Target, an ABM domain-containing protein from Planctomycetota (possibly a single domain of it): MSVLSVFHIEVHPEQEKAFVADVLATFPIAQKQKGLKGAKAYVPVGEKYKYLLITEWESEKDIKNWMENPDHKKVIAKAGKYVKDHCIKRYSPK

Starting binder, a 124-residue nanobody (VHH): QVQLQESGGGLEQAGDSLRLSCAASGLTDDDYPDGWFRQAPGKEREFVAYISGDGYFIYYTNSVKGRFTISRDNAKNTVYLQMNSLKPEDTAVYYCARSRPTGSPRRPESYDYWGQGTQVTVSS

Folding the sequences together gives this model.
């Protein structure tokens, strides 16, 4: 069953440029990942330093495999220091 | 069933250090994140620290930044809170908590499993 992953991120203001660069580096890696159906990034209208990353997967197992991807982990290891807070929610089609 | 048990609390002087441990049982998945919360008498439980299952996302409440360090040892299924430069305002019951990878790290509502708590008392 497909899964939509919604990832809200707030970054430290002084780290925003580095965060954006590192997140953009994950998109080509993600596009090669088995089970990815789509990926989009958004910013809230009228707010700063917040990001919304939306990915859709064929299954939750594919998300798990994505989280285990070594190239993805390298980016997360750097990007984790830029992040001040987050929220993750997952949705299934009804 | 997941069970969490804190240990290492005690009575300390201001400026001292203390390390809390939280041992988990019944868990089989390394991607579960952990948090530390604390509750002083007459106050609501407040966020202290968070570590994601992979260890890459680590957050602290502002009053403990630079003094407290959260870490985890997945081989022992244990999370730690190293508390340096203790202050009287750190006096509280400390709880460890664990949830699935989703939710909001700083909100107690995002945590499914809680320990019984361990008392930390810091005298001036």
């Amino acid at each position: 069953m497909s899964v939509l992953s919604v990832f809200h991120i707030e970054v430290h203001p002084e780290q925003e440029k580095a965060f954006v660069a590192d997140v953009l580096a994950t998109f080509p890696i993600a596009q090669k990942q088995k089970g990815l159906k789509g990926a989009k990034a958004y910013v809230p209208v009228g707010e700063k330093y917040k990001y919304l990353l939306i990915t859709e997967w064929e299954s939750e197992k594919d998300i798990k495999n994505w989280m285990e991807n070594p190239d993805h982990k390298k980016v997360i290891a750097k990007a984790g220091k830029y992040v001040k807070d987050h929220c993750i929610k997952r949705y299934s089609p009804k | 069933q997941v069970q969490l048990q804190e240990s290492g609390g005690g009575l300390e002087q201001a400026g001292d250090s203390l390390r809390l441990s939280c041992a988990a049982s019944g868990l089989t998945d390394d991607d579960y994140p952990d948090g530390w919360f604390r509750q002083a008498p007459g106050k609501e439980r407040e966020f202290v620290a968070y570590i994601s299952g992979d260890g890459y996302f680590i957050y602290y409440t502002n009053s403990v930044k630079g003094r407290f360090t959260i870490s985890r040892d997945n081989a022992k299924n244990t999370v730690y809170l190293q508390m340096n430069s203790l202050k009287p305002e750190d006096t509280a019951v400390y709880y460890c908590a664990r949830s699935r990878p989703t939710g909001s790290p700083r909100r107690p509502e995002s945590y499914d499993y809680w320990g019984q708590g361990t008392q930390v008392t810091v005298s001036s």

Residues were numbered sequentially along each chain, without an antibody numbering scheme. All structures and binding outcomes were computational predictions, and none came from an assay.

The target site combined helical residues, including K64, M67, E68, I76, A77, A79 and G80, with loop residue V83 and strand residues F7, K84 to I88, and R90. In the starting complex, the binder's CDR2 spanned helix and strand: Y56 lay against target I76 and A77, F57 against I76, G80 and V83, Y50 against H86, and Y59 along V83 to H86, with a hydrogen bond to H86. CDR3 followed the strand, with binder T102 on target I88 and R90, G103 hydrogen-bonded backbone to backbone with I88, S104 on C87, P105 on H86, and R106 at K84 and D85. In CDR1, D29 formed a salt bridge with target K64.

Each trial applied substitutions to the incumbent, the best binder so far, and was compared with it.

In trial 1, Y56P was likely beneficial for binding relative to the starting design, and became the incumbent. The CDR2 proline kept the tyrosine's contacts with target I76 and A77 and added A79. Neighboring binder F57 left target I76 and reached F7, while binder D31 gained a salt bridge with target K64. A compact, nonpolar ring may have fitted this helix surface better and let F57 settle differently.

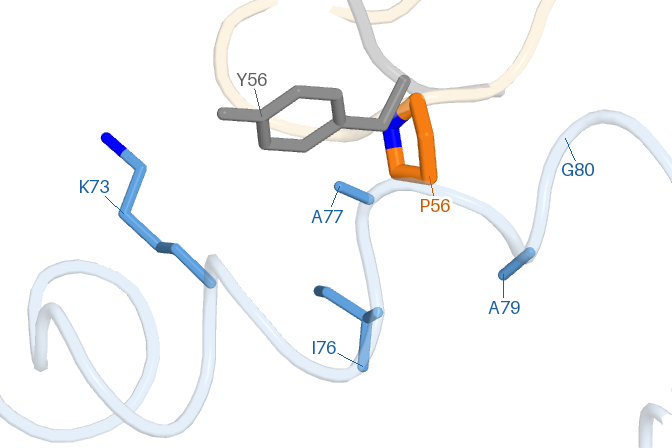
Y56P beside target K73, I76, A77, A79 and G80, with the old side chain gray, the new one orange and target residues blue. These views use one predicted model apiece and draw its polar contacts as dashes; the description keeps to bonds found in a majority of the models.

In trial 2, D31T+P56Y had an unfavorable predicted effect on binding and was discarded. In CDR1, threonine made no steady contact, giving up the salt bridge to target K64 but also removing a negative charge near target E68. The restored tyrosine lost target A79, and binder F57 shifted from target F7 and H86 to I76 and G80. Either substitution could have contributed.

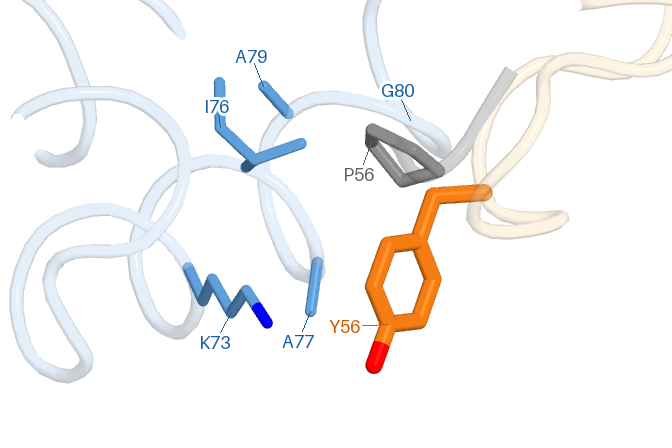
P56Y with target K73, I76, A77, A79 and G80.

Once P56R+S104E was made in trial 3, the modelled interaction was severely undermined, and the pair was dropped. No reliable binding geometry emerged. Arginine put a long, charged chain where proline had met nonpolar target I76, A77 and A79, and glutamate added charge beside target C87. Both were plausible mismatches.

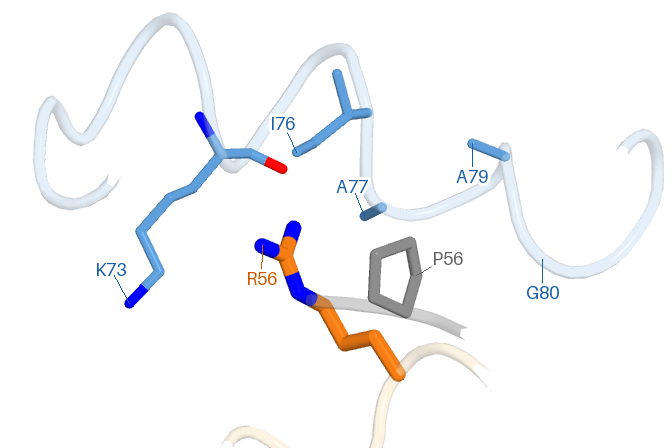
P56R, overlaid on the earlier design's pose, with target K73, I76, A77, A79 and G80.

With P101L+R106G in trial 4, the complex was expected to form far less readily, and the incumbent stood. The variant could not be placed with confidence. Binder P101 had only grazed target I88 and R90, although it may have shaped CDR3. Binder R106 had hydrogen-bonded to the backbone of target K84 and lain against D85 in a salt bridge, side-chain interactions that glycine could not supply.

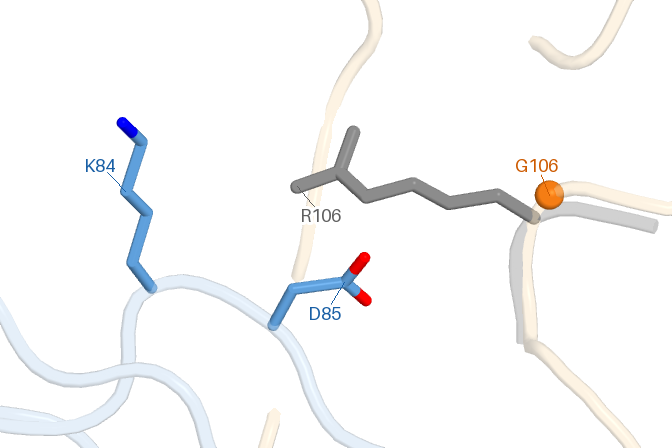
R106G with target K84 and D85.

In trial 5, D54T+F57S was likely very detrimental to binding and was rejected, with the position of the binder left uncertain. In CDR2, D54 had made only marginal contact with target M67 and K73, whereas F57 had sat among target F7, A79, V83 and H86. Putting a small, polar serine in that largely hydrophobic patch was the more probable cause, though the pair did not isolate it.

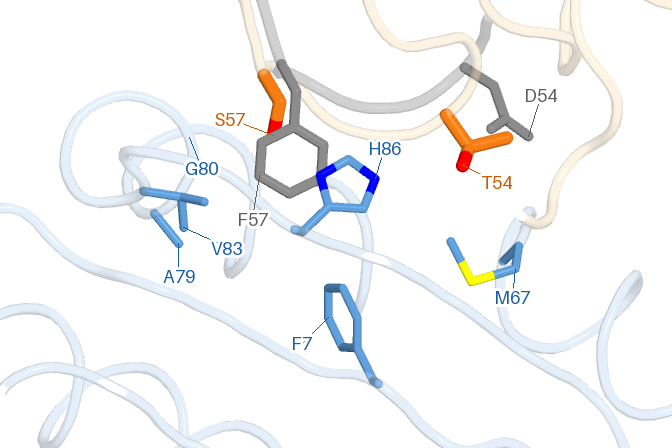
F57S and D54T with target F7, M67, A79, G80, V83 and H86.

In trial 6, Y50R had a strongly unfavorable computed effect and was not retained. The CDR2 tyrosine had rested against target H86, and with arginine no dependable complex was obtained. Since this substitution came alone, it suggested that a flexible cation was a poor replacement for an aromatic ring beside that histidine.

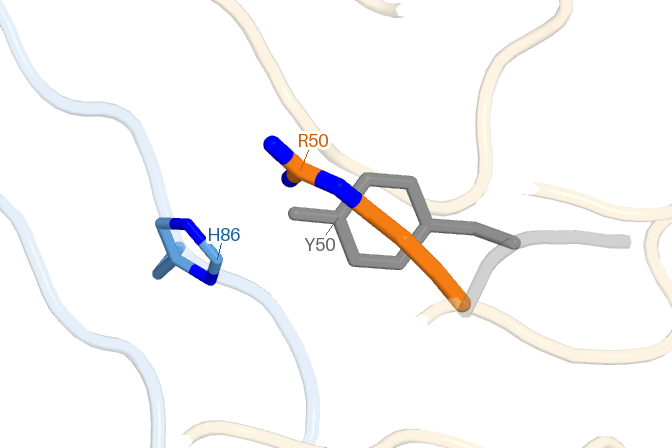
Y50R with target H86.

After S104M+R106K in trial 7, the predicted interaction was preserved at about the same level, and the incumbent was kept. Methionine contacted target C87, as serine had. Lysine retained the hydrogen bond to the backbone of target K84 and the contact with D85, but not the salt bridge. That bridge therefore appeared dispensable, although opposing effects of the two substitutions could not be excluded.

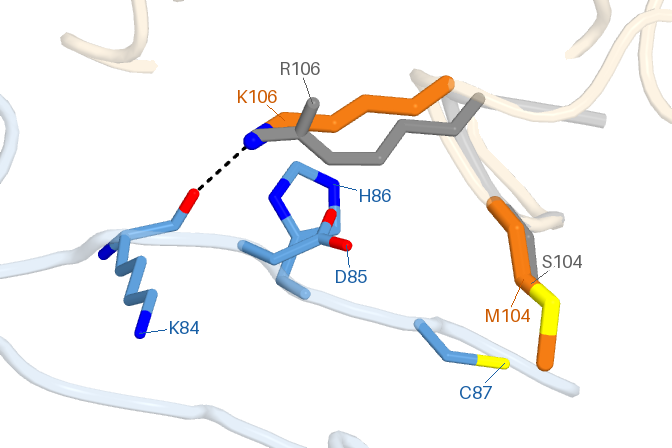
R106K and S104M with target K84, D85, H86 and C87.

With F57P in trial 8, the complex was predicted to form much less readily, and the variant was set aside. Where phenylalanine had engaged target F7, A79, V83 and H86, proline only brushed G80 and H86, and binder P56 also lost target A79. Proline probably lacked the reach to fill this patch and may have distorted CDR2.

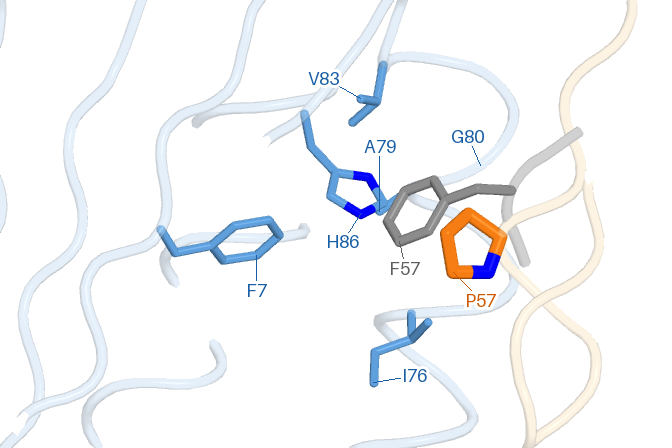
F57P with target F7, I76, A79, G80, V83 and H86.

In trial 9, D54Y+G103Y was likely detrimental to binding and was not carried forward. Binder Y54 made fuller contact with target M67. Binder Y103 kept the backbone hydrogen bond to target I88, leaned on that residue and hydrogen-bonded to H86. The adjoining loop rearranged: binder T102 exchanged its packing against target I88 and R90 for contact with K89 and a hydrogen bond to the R90 backbone, and binder P101 moved onto R90. The added bulk may have displaced CDR3 at a cost the new contacts did not repay.

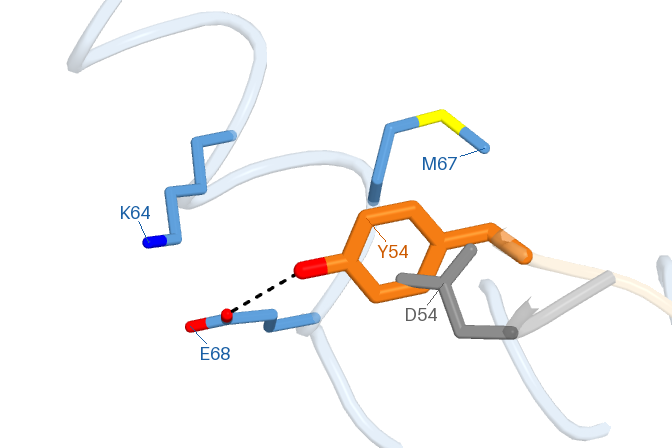
D54Y with target K64, M67 and E68.

In trial 10, Y59L+R106T had a markedly unfavorable predicted effect, yielded no trustworthy placement and was discarded. Leucine lacked the flat ring and hydroxyl of binder Y59, which had covered target V83 to H86 and hydrogen-bonded to H86. Threonine was probably too short to replace R106 at target K84 and D85. Both changes fell on the same stretch of the target, and their shares were unresolved.

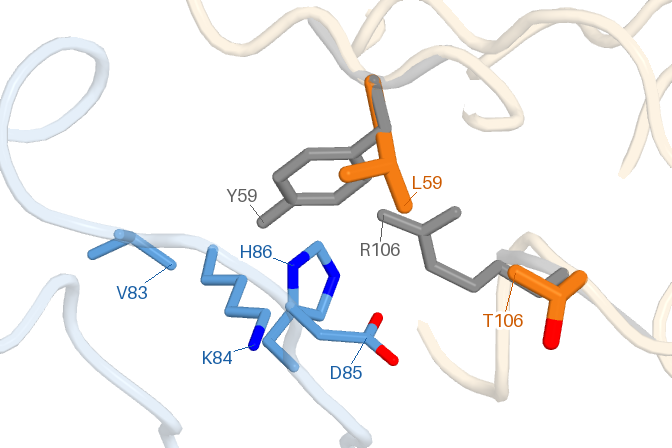
Y59L and R106T, overlaid on the earlier design's pose, with target V83, K84, D85 and H86.

Once Y59Q+T102F was made in trial 11, the computed interaction was greatly weakened, and the incumbent remained. The binding mode was again undefined. Glutamine could offer hydrogen bonds but not tyrosine's broad surface along target V83 to H86, while phenylalanine added bulk at target I88 and R90. Loss of Y59, shared with the previous trial, was a plausible but unisolated cause.

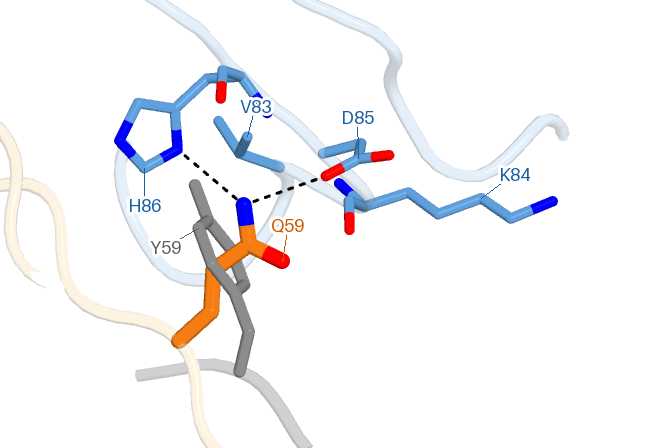
Y59Q with target V83, K84, D85 and H86.

With D54S+R106K in trial 12, the complex was expected to form more readily, and this variant became the incumbent. Serine, like aspartate, only skimmed target M67 and K73. Lysine again held the backbone of target K84 and lay against D85 without a salt bridge, and binder P56 lost target A79. These contacts did not explain the gain. Since R106K had been part of a neutral pair, removing the charge at position 54, near the acidic target E68, was one possible reason.

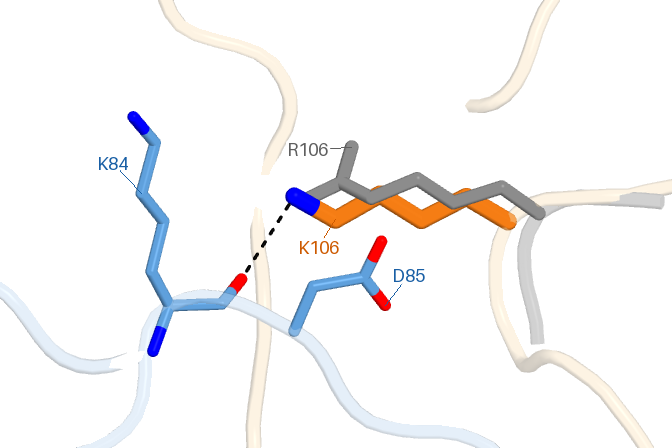
R106K with target K84 and D85.

In trial 13, S104I was likely detrimental to binding and was rejected. Serine had by then only light contact with target H86 and C87. Isoleucine pressed more fully against C87, and binder P56 regained target A79, so the contacts did not account for the decline. Branching close to the backbone may have constrained CDR3 in a way that the unbranched methionine of trial 7 had not.

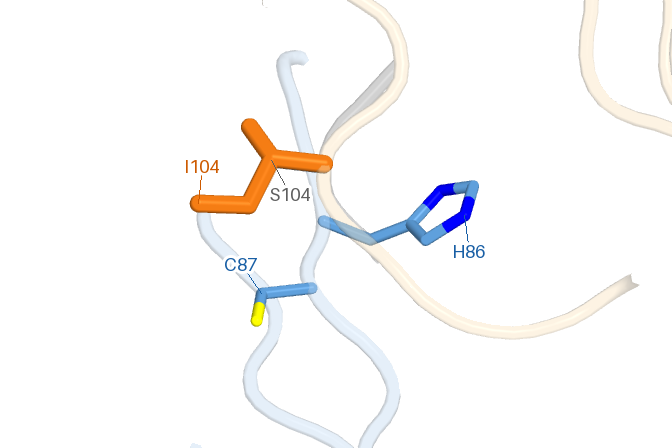
S104I with target H86 and C87.

In trial 14, S54T+T102W had a favorable predicted effect and was adopted as the incumbent. Binder T54 remained peripheral, grazing target M67, E68 and K73. Tryptophan met the same target residues as T102 had, I88 and R90, and its broad indole could plausibly cover more of the isoleucine and stack with the arginine. Neither substitution could be credited alone. Their acceptance did, however, point further toward F57S and Y59Q as the liabilities in trials 5 and 11.

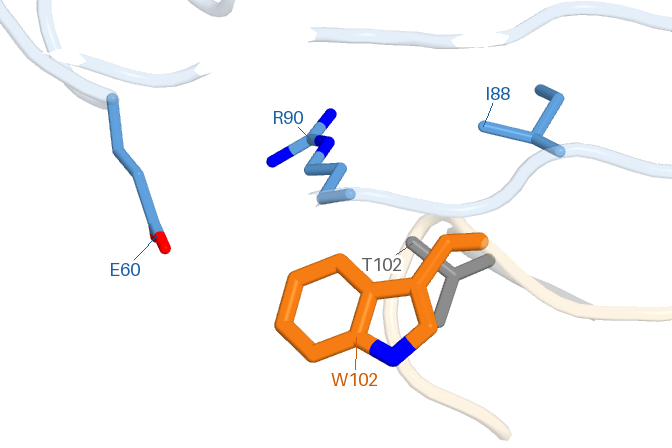
T102W with target E60, I88 and R90.

Once P56Y was made alone in trial 15, the modelled interaction was substantially undermined, and proline was kept. Tyrosine retained target I76 and A77 but lost A79, which proline had been contacting again in this incumbent. Binder F57 moved from target F7 and A79 to I76 and G80. Together with trials 1 and 2, this supported the inference that position 56 governed how F57 was seated.

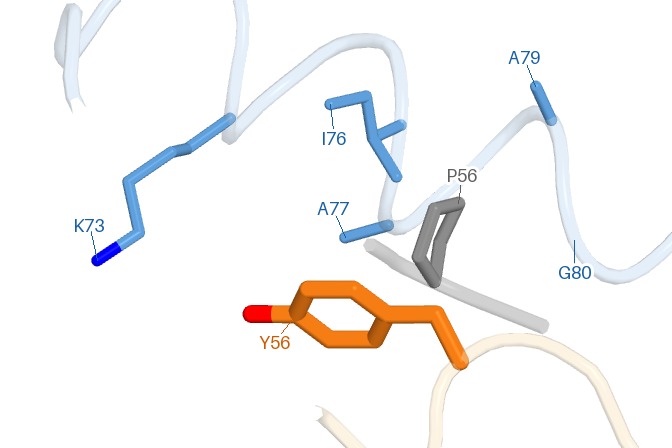
P56Y with target K73, I76, A77, A79 and G80.

With K106N in trial 16, the complex was predicted to form far less readily, and lysine stayed. In this incumbent K106 had lain against target D85, and the asparagine variant found no well-defined position. Glycine, threonine and asparagine had all appeared in heavily penalized variants, suggesting a need for length, positive charge or both near that aspartate, even without a salt bridge.

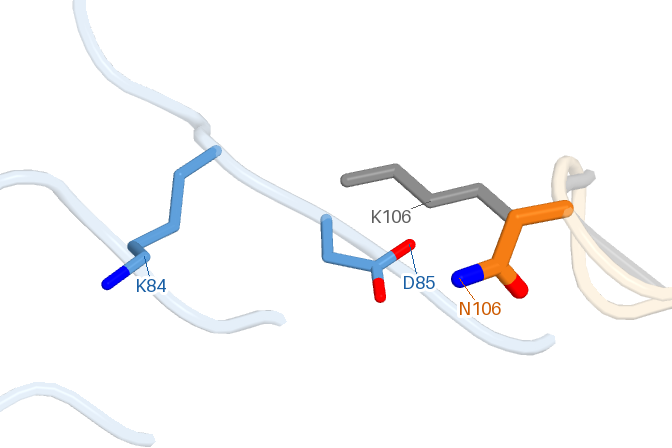
K106N, overlaid on the earlier design's pose, with target K84 and D85.

In trial 17, F57S+G103I was likely highly detrimental to binding and was discarded, with no convincing complex obtained. Serine again removed the ring that had contacted target F7, A79, V83 and H86. Isoleucine introduced a branched side chain where the binder's backbone paired with target I88. Given the earlier results at position 57, F57S might have sufficed, so the effect of G103I remained unknown.

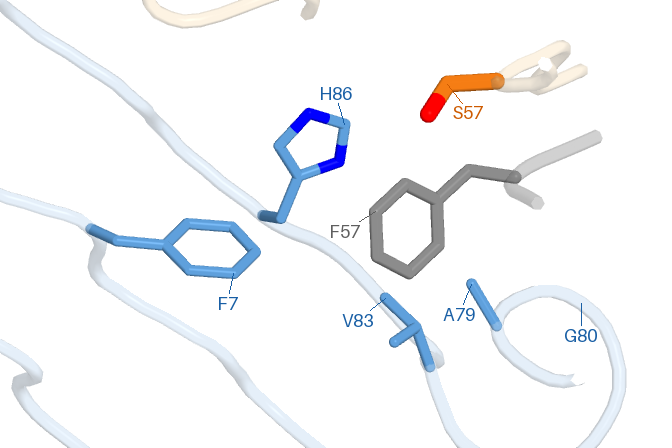
F57S with target F7, A79, G80, V83 and H86.

The best design overall was that of trial 14, which differed from the start by D54T+Y56P+T102W+R106K. It was predicted to bind far better than the starting nanobody, with a confidently modelled interface.

Final binder: QVQLQESGGGLEQAGDSLRLSCAASGLTDDDYPDGWFRQAPGKEREFVAYISGTGPFIYYTNSVKGRFTISRDNAKNTVYLQMNSLKPEDTAVYYCARSRPWGSPKRPESYDYWGQGTQVTVSS

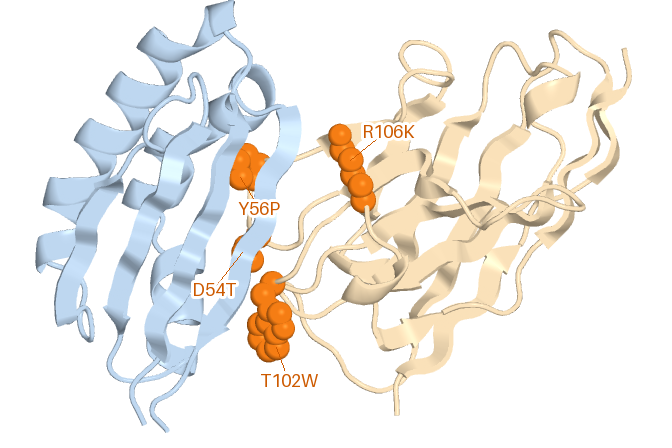
The final complex, with the target pale blue, the binder pale orange and side chains that differ from the start shown as orange spheres.

Overall, the predictions favored a binder that covered the target's nonpolar helix face with CDR2 and followed its strand with CDR3. In CDR2, they favored a compact proline at 56 against target I76, A77 and A79, phenylalanine at 57 reaching target F7, A79, V83 and H86, and tyrosines at 50 and 59 around target H86. In CDR3, they favored a long, basic residue at 106 beside target D85 and retained glycine at 103, bonded to the backbone of target I88, with P105 on target H86. Tryptophan at 102, over target I88 and R90, and a small, neutral residue at 54 were also favored, though only in paired substitutions. Binder D31 supplied a salt bridge to target K64, while D30 remained near the like-charged target E68.

The predictions disfavored losing the aromatic rings at 50, 57 or 59, returning tyrosine to 56, shortening 106 to an uncharged residue, and placing isoleucine at 104. Arginine at 56, glutamate at 104 and bulky residues at 54 or 103 were suspect, but appeared only in pairs. Additional contacts alone did not ensure better predicted binding.